Reading the interface between a nanobody and a putative endonuclease

The surface this nanobody covers, on a putative endonuclease from Cyanophyceae, consists mainly of a helix with exposed hydrophobic side chains and a neighbouring, largely polar loop.

Target sequence: MKKLFPIALSLVVASNGAVSAQNVPAQVVSVGDGDTIRIALDGKTETIRMACMDAPEKRQGIYGAASTNRLKQLLPRGAAVQVRQIERDRYKRLVGEVFVGGKSINLQMVREGQAVVYRQYLNACASTQEQYIKAEAEAKRKRLGFWNQDNPVMPWDFRRNARKN

Starting nanobody: QVQLQESGGGLVQAGGSLRLSCAASGRTSNILVVAWFRQTPGKEREFVAAIMLRTNSALYADSVKGRLTISRGNAKNTVSLQMNVLKPDDTAVYYCAATGQDPKGSKEYWGQGTQVTVSS

Co-folded model of the target and the binder:
Amino acid sequence: MKKLFPIALSLVVASNGAVSAQNVPAQVVSVGDGDTIRIALDGKTETIRMACMDAPEKRQGIYGAASTNRLKQLLPRGAAVQVRQIERDRYKRLVGEVFVGGKSINLQMVREGQAVVYRQYLNACASTQEQYIKAEAEAKRKRLGFWNQDNPVMPWDFRRNARKN
Amino acid sequence: QVQLQESGGGLVQAGGSLRLSCAASGRTSNILVVAWFRQTPGKEREFVAAIMLRTNSALYADSVKGRLTISRGNAKNTVSLQMNVLKPDDTAVYYCAATGQDPKGSKEYWGQGTQVTVSS
Repeated sequence: MKKLFPIALSLVVASNGAVSAQNVPAQVVSVGDGDTIRIALDGKTETIRMACMDAPEKRQGIYGAASTNRLKQLLPRGAAVQVRQIERDRYKRLVGEVFVGGKSINLQMVREGQAVVYRQYLNACASTQEQYIKAEAEAKRKRLGFWNQDNPVMPWDFRRNARKN
Repeated sequence: QVQLQESGGGLVQAGGSLRLSCAASGRTSNILVVAWFRQTPGKEREFVAAIMLRTNSALYADSVKGRLTISRGNAKNTVSLQMNVLKPDDTAVYYCAATGQDPKGSKEYWGQGTQVTVSS
């Protein structure tokens, strides 16, 4: 084609969005709990399950409440976000990483001890998995948030025990 | 076992201040975190603030940030919630809650609540 296309440059504007081409702009509608939010995406409301982390359940008392509250602060209603979509789960939720200003909110929740690493799905965050592991180790060392407990019940264990009852 | 007792509620004009206190008795050495929640009739309990006793670090709901301060109280085994620049929207029953460490997992304890009423 003619060398007179700075169109590669205008594609680059879409390509800045395309470094986040897997990342789609959205707006926060609400926070359901410490790892589940609703967003407005392409004129539709979608439920996002935040990837690579697991937050204390609401029924896990003060720690669940604190985690939910922190996510509301990080993702207030109407906030502009970028979402890296990974997959849909069996409940039709988008599993994804949520970014504000290039900063992963999923990772920030782990760094603050408001979520734990969900190792079974870390391959979904393969390029950043070491950041998640390091962030959790630091939160544990500093006894932040959920790690203020000596022997916490992991969210997945809490869910499993609740199903048996 | 832990018992929690709130005090310091009452009627105050908008812009005023109150100090709530949560006194813990029983096996208090196992308490890891103390929190305040509030509830208006017909709504779910709302998280207000928490203090992590091992680190003395505090967390606040956005709706109260900058106006409320949670801290260890002056009396032994107490936690205070200093409430400043109160708004009618702060009217609620305020509950103290605590999480205690137990070999079988964490236990959560609740007080009976104290009414805060903010008139305009």

Numbering is sequential along each chain, not an antibody scheme. The target helix presents Ile62, Tyr63, Ala65 and Ala66, and the loop runs from Arg143 to Asn151. All structures and binding effects here are computed, not measured. Each mutant is built on and compared with the current lead, initially the starting nanobody.

In CDR2, Arg54 forms a salt bridge with target Asp150 and hydrogen-bonds to the Asn148 backbone, but lies near positively charged Arg143. What does Arg54→Thr do?

Result: Predicted binding is weaker. Threonine only grazes target Asn148, and binder Met52 loses its contact there. The lost interactions probably outweigh any relief from repulsion.

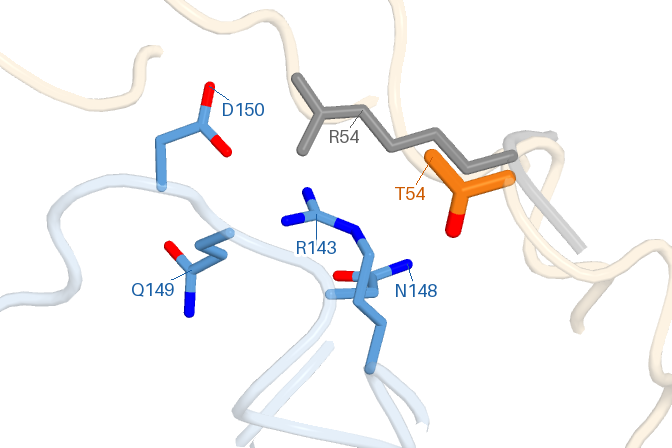
Arg54→Thr near target Arg143, Asn148 and Asp150, with the old side chain gray, the new orange and target residues blue. Throughout, dashed lines are the polar contacts of just the one model drawn; some don't hold up in repeat predictions, and the text doesn't count them.

Binder Met52 rests against target Tyr63, Gly145 and Asn148, while in CDR3, Gln101 hydrogen-bonds to the target's Asp150 backbone and Ser106 to its Gln149. How does Met52→His + Gln101→Asn + Ser106→Asn fare?

Result: Computed binding goes down sharply. No reliable arrangement of the complex emerges, and no single change can be blamed.

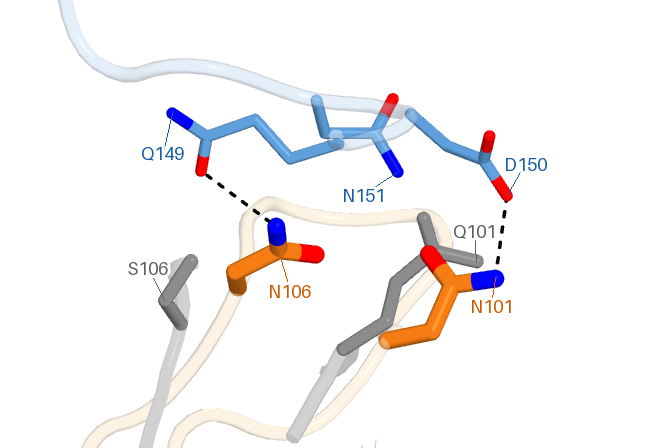
Gln101→Asn and Ser106→Asn beside target Gln149, Asp150 and Asn151.

Glu108 in CDR3 lies against target Gly61 and hydrogen-bonds to the Ile62 backbone. What follows from Glu108→Asn?

Result: This change is expected to reduce affinity greatly, and the nanobody cannot be placed with confidence. A shorter, neutral side chain may be unable to hold the backbone at the start of the helix.

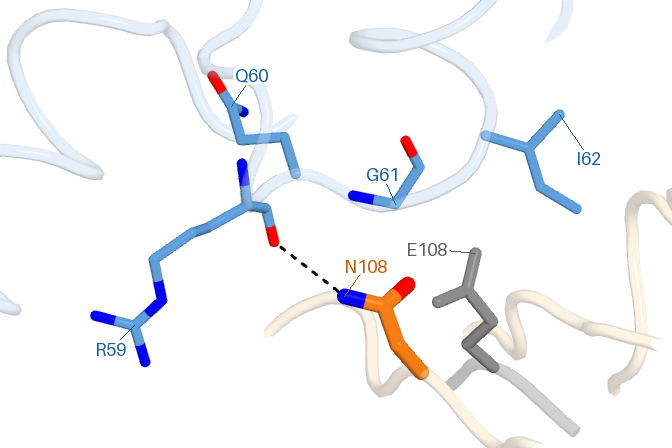
Glu108→Asn near target Gln60, Gly61 and Ile62.

Leu32 in CDR1 touches target Gln149 and bonds through its backbone to Asn148. In CDR2, Ala50 grazes target Ile62 and Met52 meets target Tyr63. What about Leu32→Gly + Ala50→His + Met52→Arg?

Result: Predicted binding is far weaker, with no dependable model of the complex. A looser CDR1 or bulky polar groups beside the hydrophobic patch could be responsible.

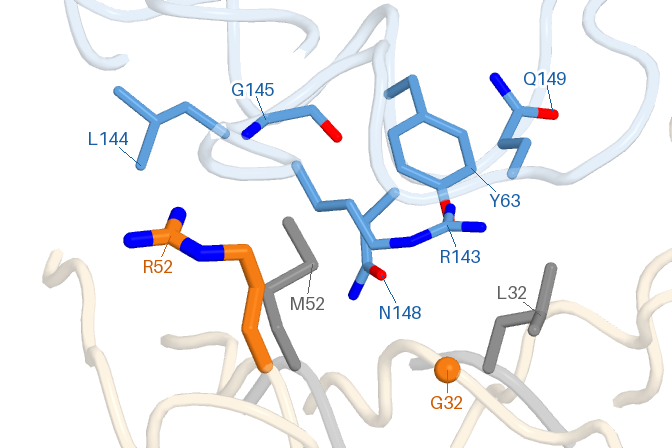
Met52→Arg and Leu32→Gly around target Tyr63, Gly145, Asn148 and Gln149.

Ser57 in CDR2 makes no lasting contact with the target. Does Ser57→Ile matter?

Result: Computed binding goes up, and this mutant becomes the current lead. Isoleucine brushes target Leu144, perhaps adding a little hydrophobic contact at the rim.

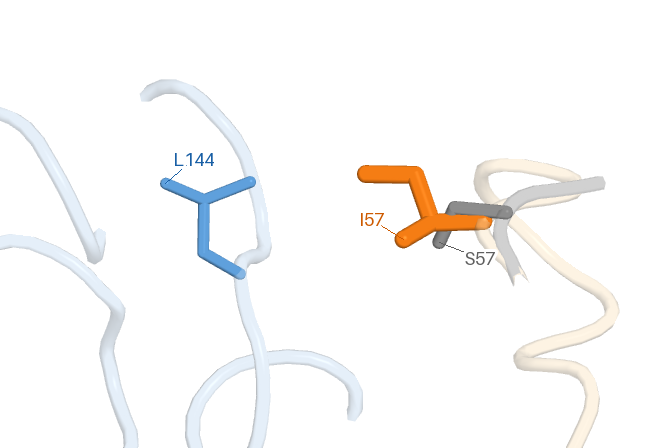
Ser57→Ile beside target Leu144.

Asp102 in CDR3 also lacks a regular target partner. What happens when Asp102→Arg reverses its charge?

Result: The change is expected to enhance affinity and is kept. Arginine finds no partner either, but the backbones of binder Pro103 and Gly105 now hydrogen-bond to target Asn151, suggesting an indirect effect on loop shape.

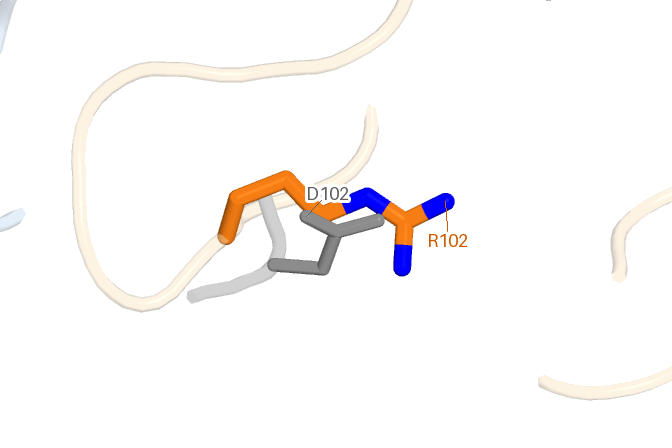
Asp102→Arg, with no target residue close enough to draw.

Binder Ser106 hydrogen-bonds to target Gln149. How does Ser106→Asp affect the design?

Result: Predicted binding is much weaker. Aspartate touches Gln149 without the hydrogen bond, and CDR3 also loses its bonds to target Asp150 and Asn151. The serine hydroxyl, which can donate a hydrogen bond where aspartate cannot, may support this whole stretch.

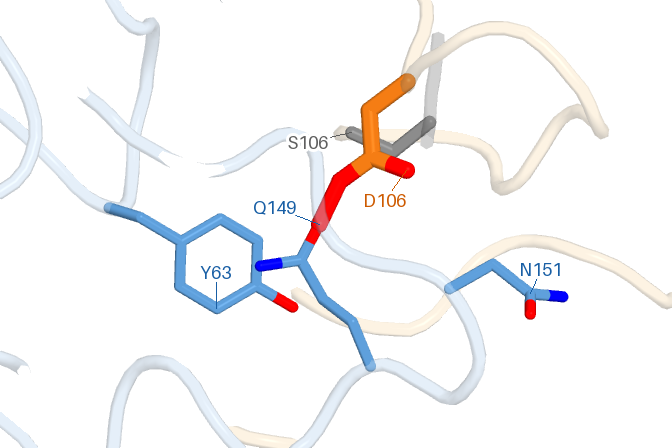
Ser106→Asp with target Tyr63, Gln149 and Asn151.

Val33 in CDR1 sits against target Ile62 and Tyr63. What comes of lengthening it with Val33→Met?

Result: Computed binding is about level, so valine stays. Methionine keeps both partners. Binder Thr99 and Glu108 gain contacts with the helix while Phe47 and Met52 lose some, possibly an even trade.

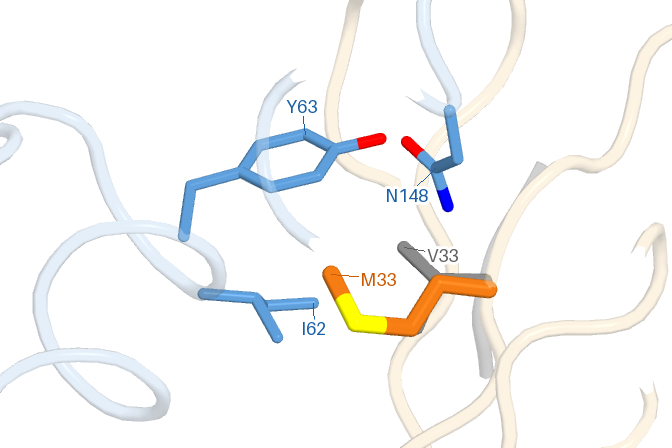
Val33→Met beside target Ile62 and Tyr63.

Binder Met52 now touches target Tyr63 and Asn148. In CDR3, Gly100 has no stable contact and Lys104 skims target Asn151 to Val153. What does Met52→Phe + Gly100→Ala + Lys104→Ser bring?

Result: Predicted binding is stronger, and all three changes enter the current lead. Phe52 covers target Tyr63, Ala66 and Gly145, while binder Leu32 and Leu59 gain packing against target Asn148 and Ala66, respectively. The bonds to target Asn151 disappear, as does binder Thr55's packing against target Arg143. The ring plausibly fills the space between helix and loop, though its contribution is not isolated.

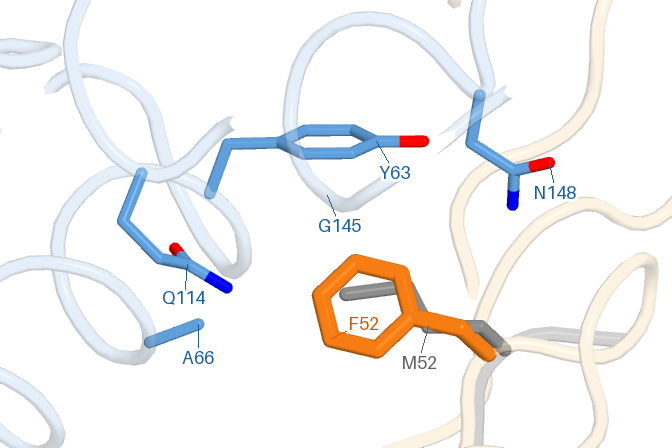
Met52→Phe among target Tyr63, Ala66 and Gly145.

Thr55 in CDR2 lightly touches target Lys142 to Leu144, while binder Ser106 and Glu108 bond to target Gln149 and Ile62. Where does Thr55→Arg + Ser106→Asp + Glu108→Val take the design?

Result: Computed binding goes far down. Arg55 bonds to the target's Lys142 backbone, but both CDR3 hydrogen bonds vanish, and binder Phe37 and Ala97 leave target Ile62. Ser106→Asp was harmful alone and probably contributes.

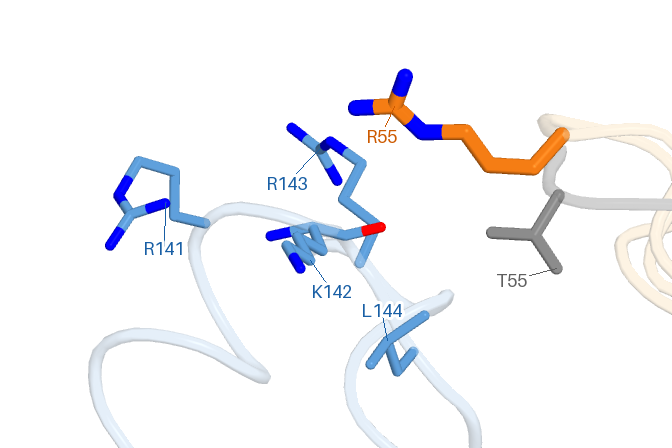
Thr55→Arg near target Lys142, Arg143 and Leu144.

Binder Arg54 pairs with target Asp150, and in CDR3, Ala97 and Thr99 touch target Ile62 and Tyr63, respectively. What is the effect of Arg54→Asn + Ala97→Met + Thr99→Ala?

Result: Predicted binding is much the same, and the current lead stands. Asn54 bonds to the target's Arg143 backbone, Met97 holds target Ile62, and Ala99 only grazes it. New contacts with target Gln149 and Asn151 may offset framework losses at target Ala65 and Asn69.

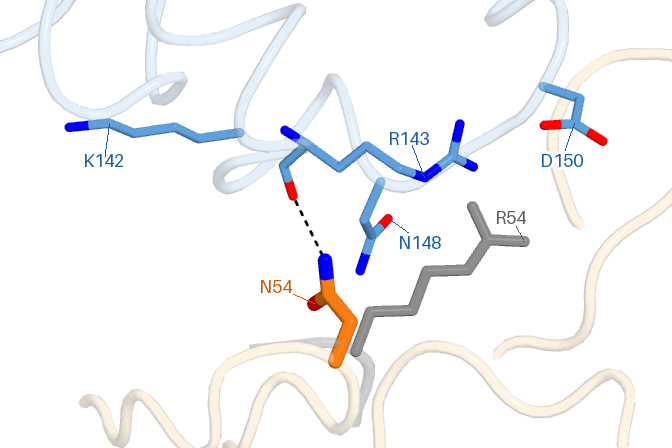
Arg54→Asn with target Arg143, Asn148 and Asp150.

Binder Phe52 spans target Tyr63, Ala66 and Gly145. How does Phe52→Leu, still hydrophobic, compare?

Result: It is expected to reduce affinity substantially. Leucine makes only glancing contacts, and binder Leu59 loses target Ala66. This site seems to need reach that the shorter, branched side chain lacks.

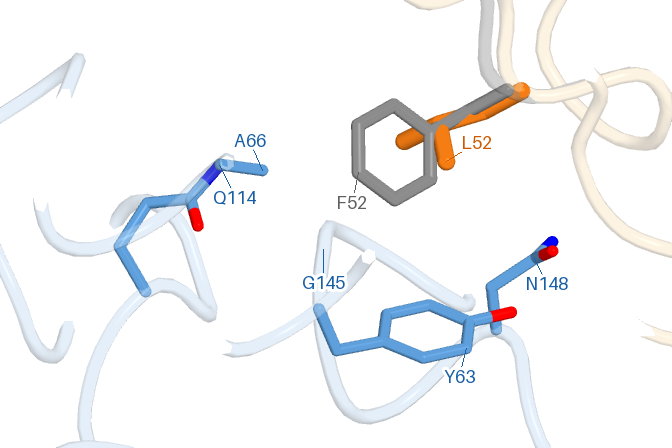
Phe52→Leu among target Tyr63, Ala66 and Gly145.

Binder Thr99 leans on target Tyr63. What happens with Thr99→Pro?

Result: Computed binding drops steeply. Proline shifts to target Ile62, and although binder Glu108 gains contacts, Leu32, Phe37 and Gln101 lose some. Since alanine was tolerated here alongside other changes, proline's backbone constraint is the likelier cause.

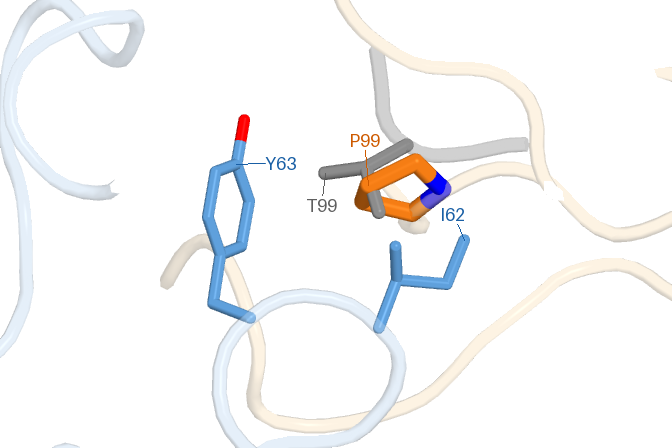
Thr99→Pro beside target Ile62 and Tyr63.

Leu53 in CDR2 has no persistent target contact. Does Leu53→His make a difference?

Result: Predicted binding is essentially unchanged, and leucine is retained. Histidine also stays clear of the target, which probably explains the tolerance.

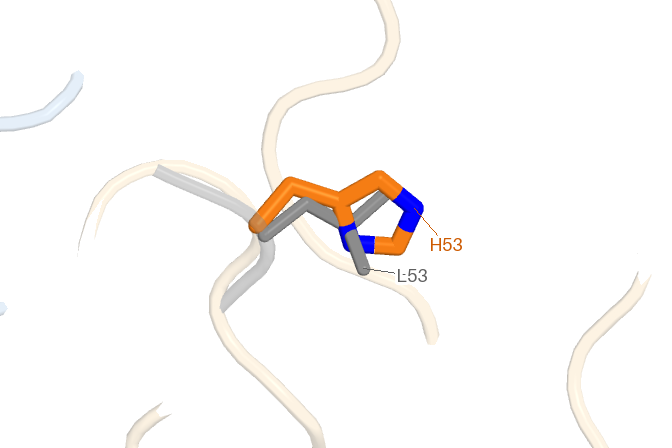
Leu53→His, with no target residue near enough to show.

Binder Arg54 still bonds to target Asn148 and Asp150, close to Arg143. What does the uncharged replacement Arg54→Met do?

Result: Computed binding holds steady, so arginine stays. Methionine gives up the polar bonds but lies against target Arg143. Like asparagine, and unlike threonine in an earlier background, it finds a new contact that may compensate.

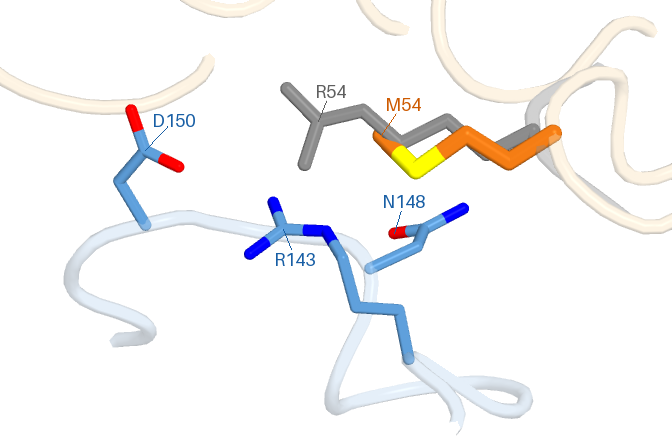
Arg54→Met near target Arg143, Asn148 and Asp150.

The ring of binder Phe52 meets target Tyr63, Ala66 and Gly145. What if Phe52→Tyr adds a hydroxyl?

Result: Little change in affinity is expected, and phenylalanine remains. Tyrosine keeps target Tyr63 and Gly145 and exchanges the Ala66 contact for a hydrogen bond to target Gln114. Either ring appears to fill the site.

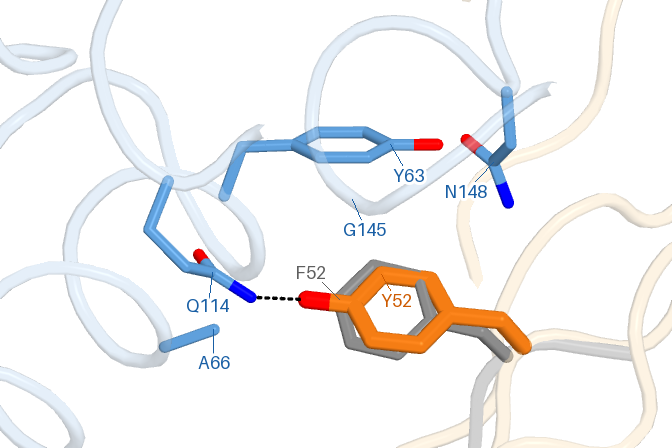
Phe52→Tyr with target Tyr63, Gln114 and Gly145.

Leu59 in CDR2 touches target Ala66. How does the smaller Leu59→Val do?

Result: Predicted binding is similar, and the change is not adopted. Valine touches target Ala66, Asn69 and Arg70, perhaps balancing the loss of binder Arg54's polar bonds and binder Tyr60's bond to target Asn69.

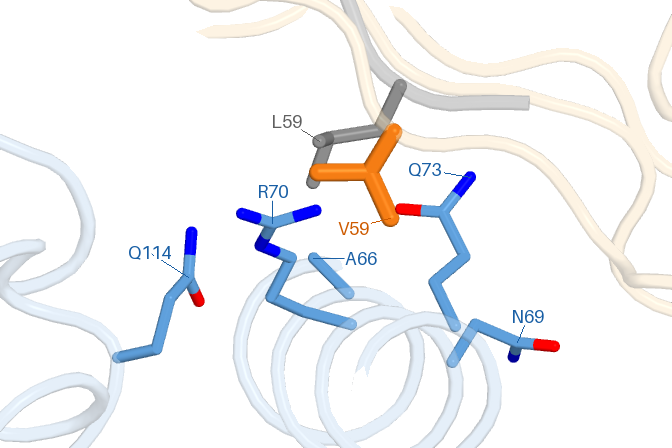
Leu59→Val beside target Ala66, Asn69 and Arg70.

Binder Leu32 lies against target Asn148 and Gln149, while binder Phe52 and Leu59 share target Ala66. What comes of Leu32→Tyr + Phe52→Ile + Leu59→Lys?

Result: Computed binding falls heavily, leaving no trustworthy placement to inspect. Losing the ring at position 52 is a suspect, given the leucine mutant, but the other changes may contribute.

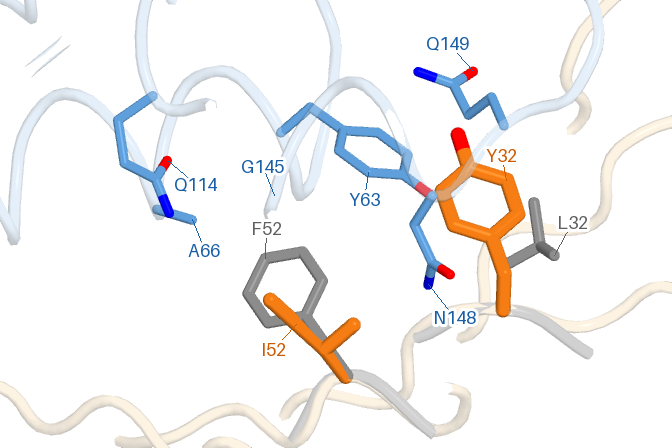
Leu32→Tyr and Phe52→Ile laid onto the earlier design's pose, near target Tyr63, Ala66, Asn148 and Gln149.

The best design overall carries Met52→Phe + Ser57→Ile + Gly100→Ala + Asp102→Arg + Lys104→Ser. Its predicted binding is far stronger than the starting nanobody's, and its interface is modelled with confidence.

Final nanobody: QVQLQESGGGLVQAGGSLRLSCAASGRTSNILVVAWFRQTPGKEREFVAAIFLRTNIALYADSVKGRLTISRGNAKNTVSLQMNVLKPDDTAVYYCAATAQRPSGSKEYWGQGTQVTVSS

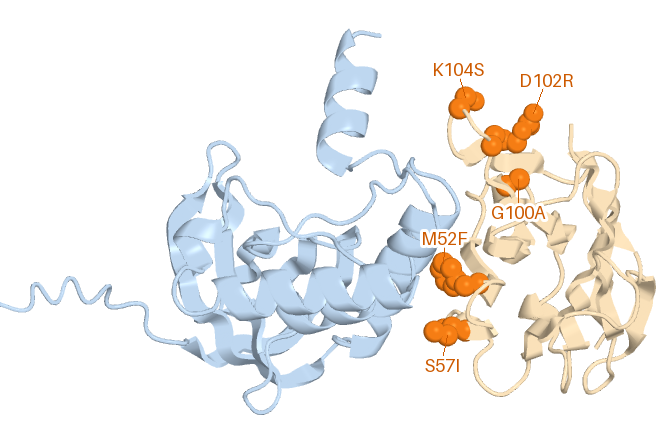
The final complex, with the target pale blue, the nanobody pale orange and side chains that differ from the start as orange spheres.

Against this target, the predictions favor a hydrophobic cover for the helix, supplied by binder Val33, Ala35, Phe37, Phe47, Leu59 and Ala97, with phenylalanine or tyrosine at 52 reaching across to the loop. Around it, they favor keeping the hydrogen bonds made by binder Gln101, the Leu32 and Tyr60 backbones, and especially Ser106 and Glu108. At the nanobody's margins they prefer isoleucine at 57 and arginine at 102, while position 54 accepts arginine or a replacement that engages target Arg143. They argue against leucine at 52, threonine at 54, proline at 99, aspartate at 106 and asparagine at 108.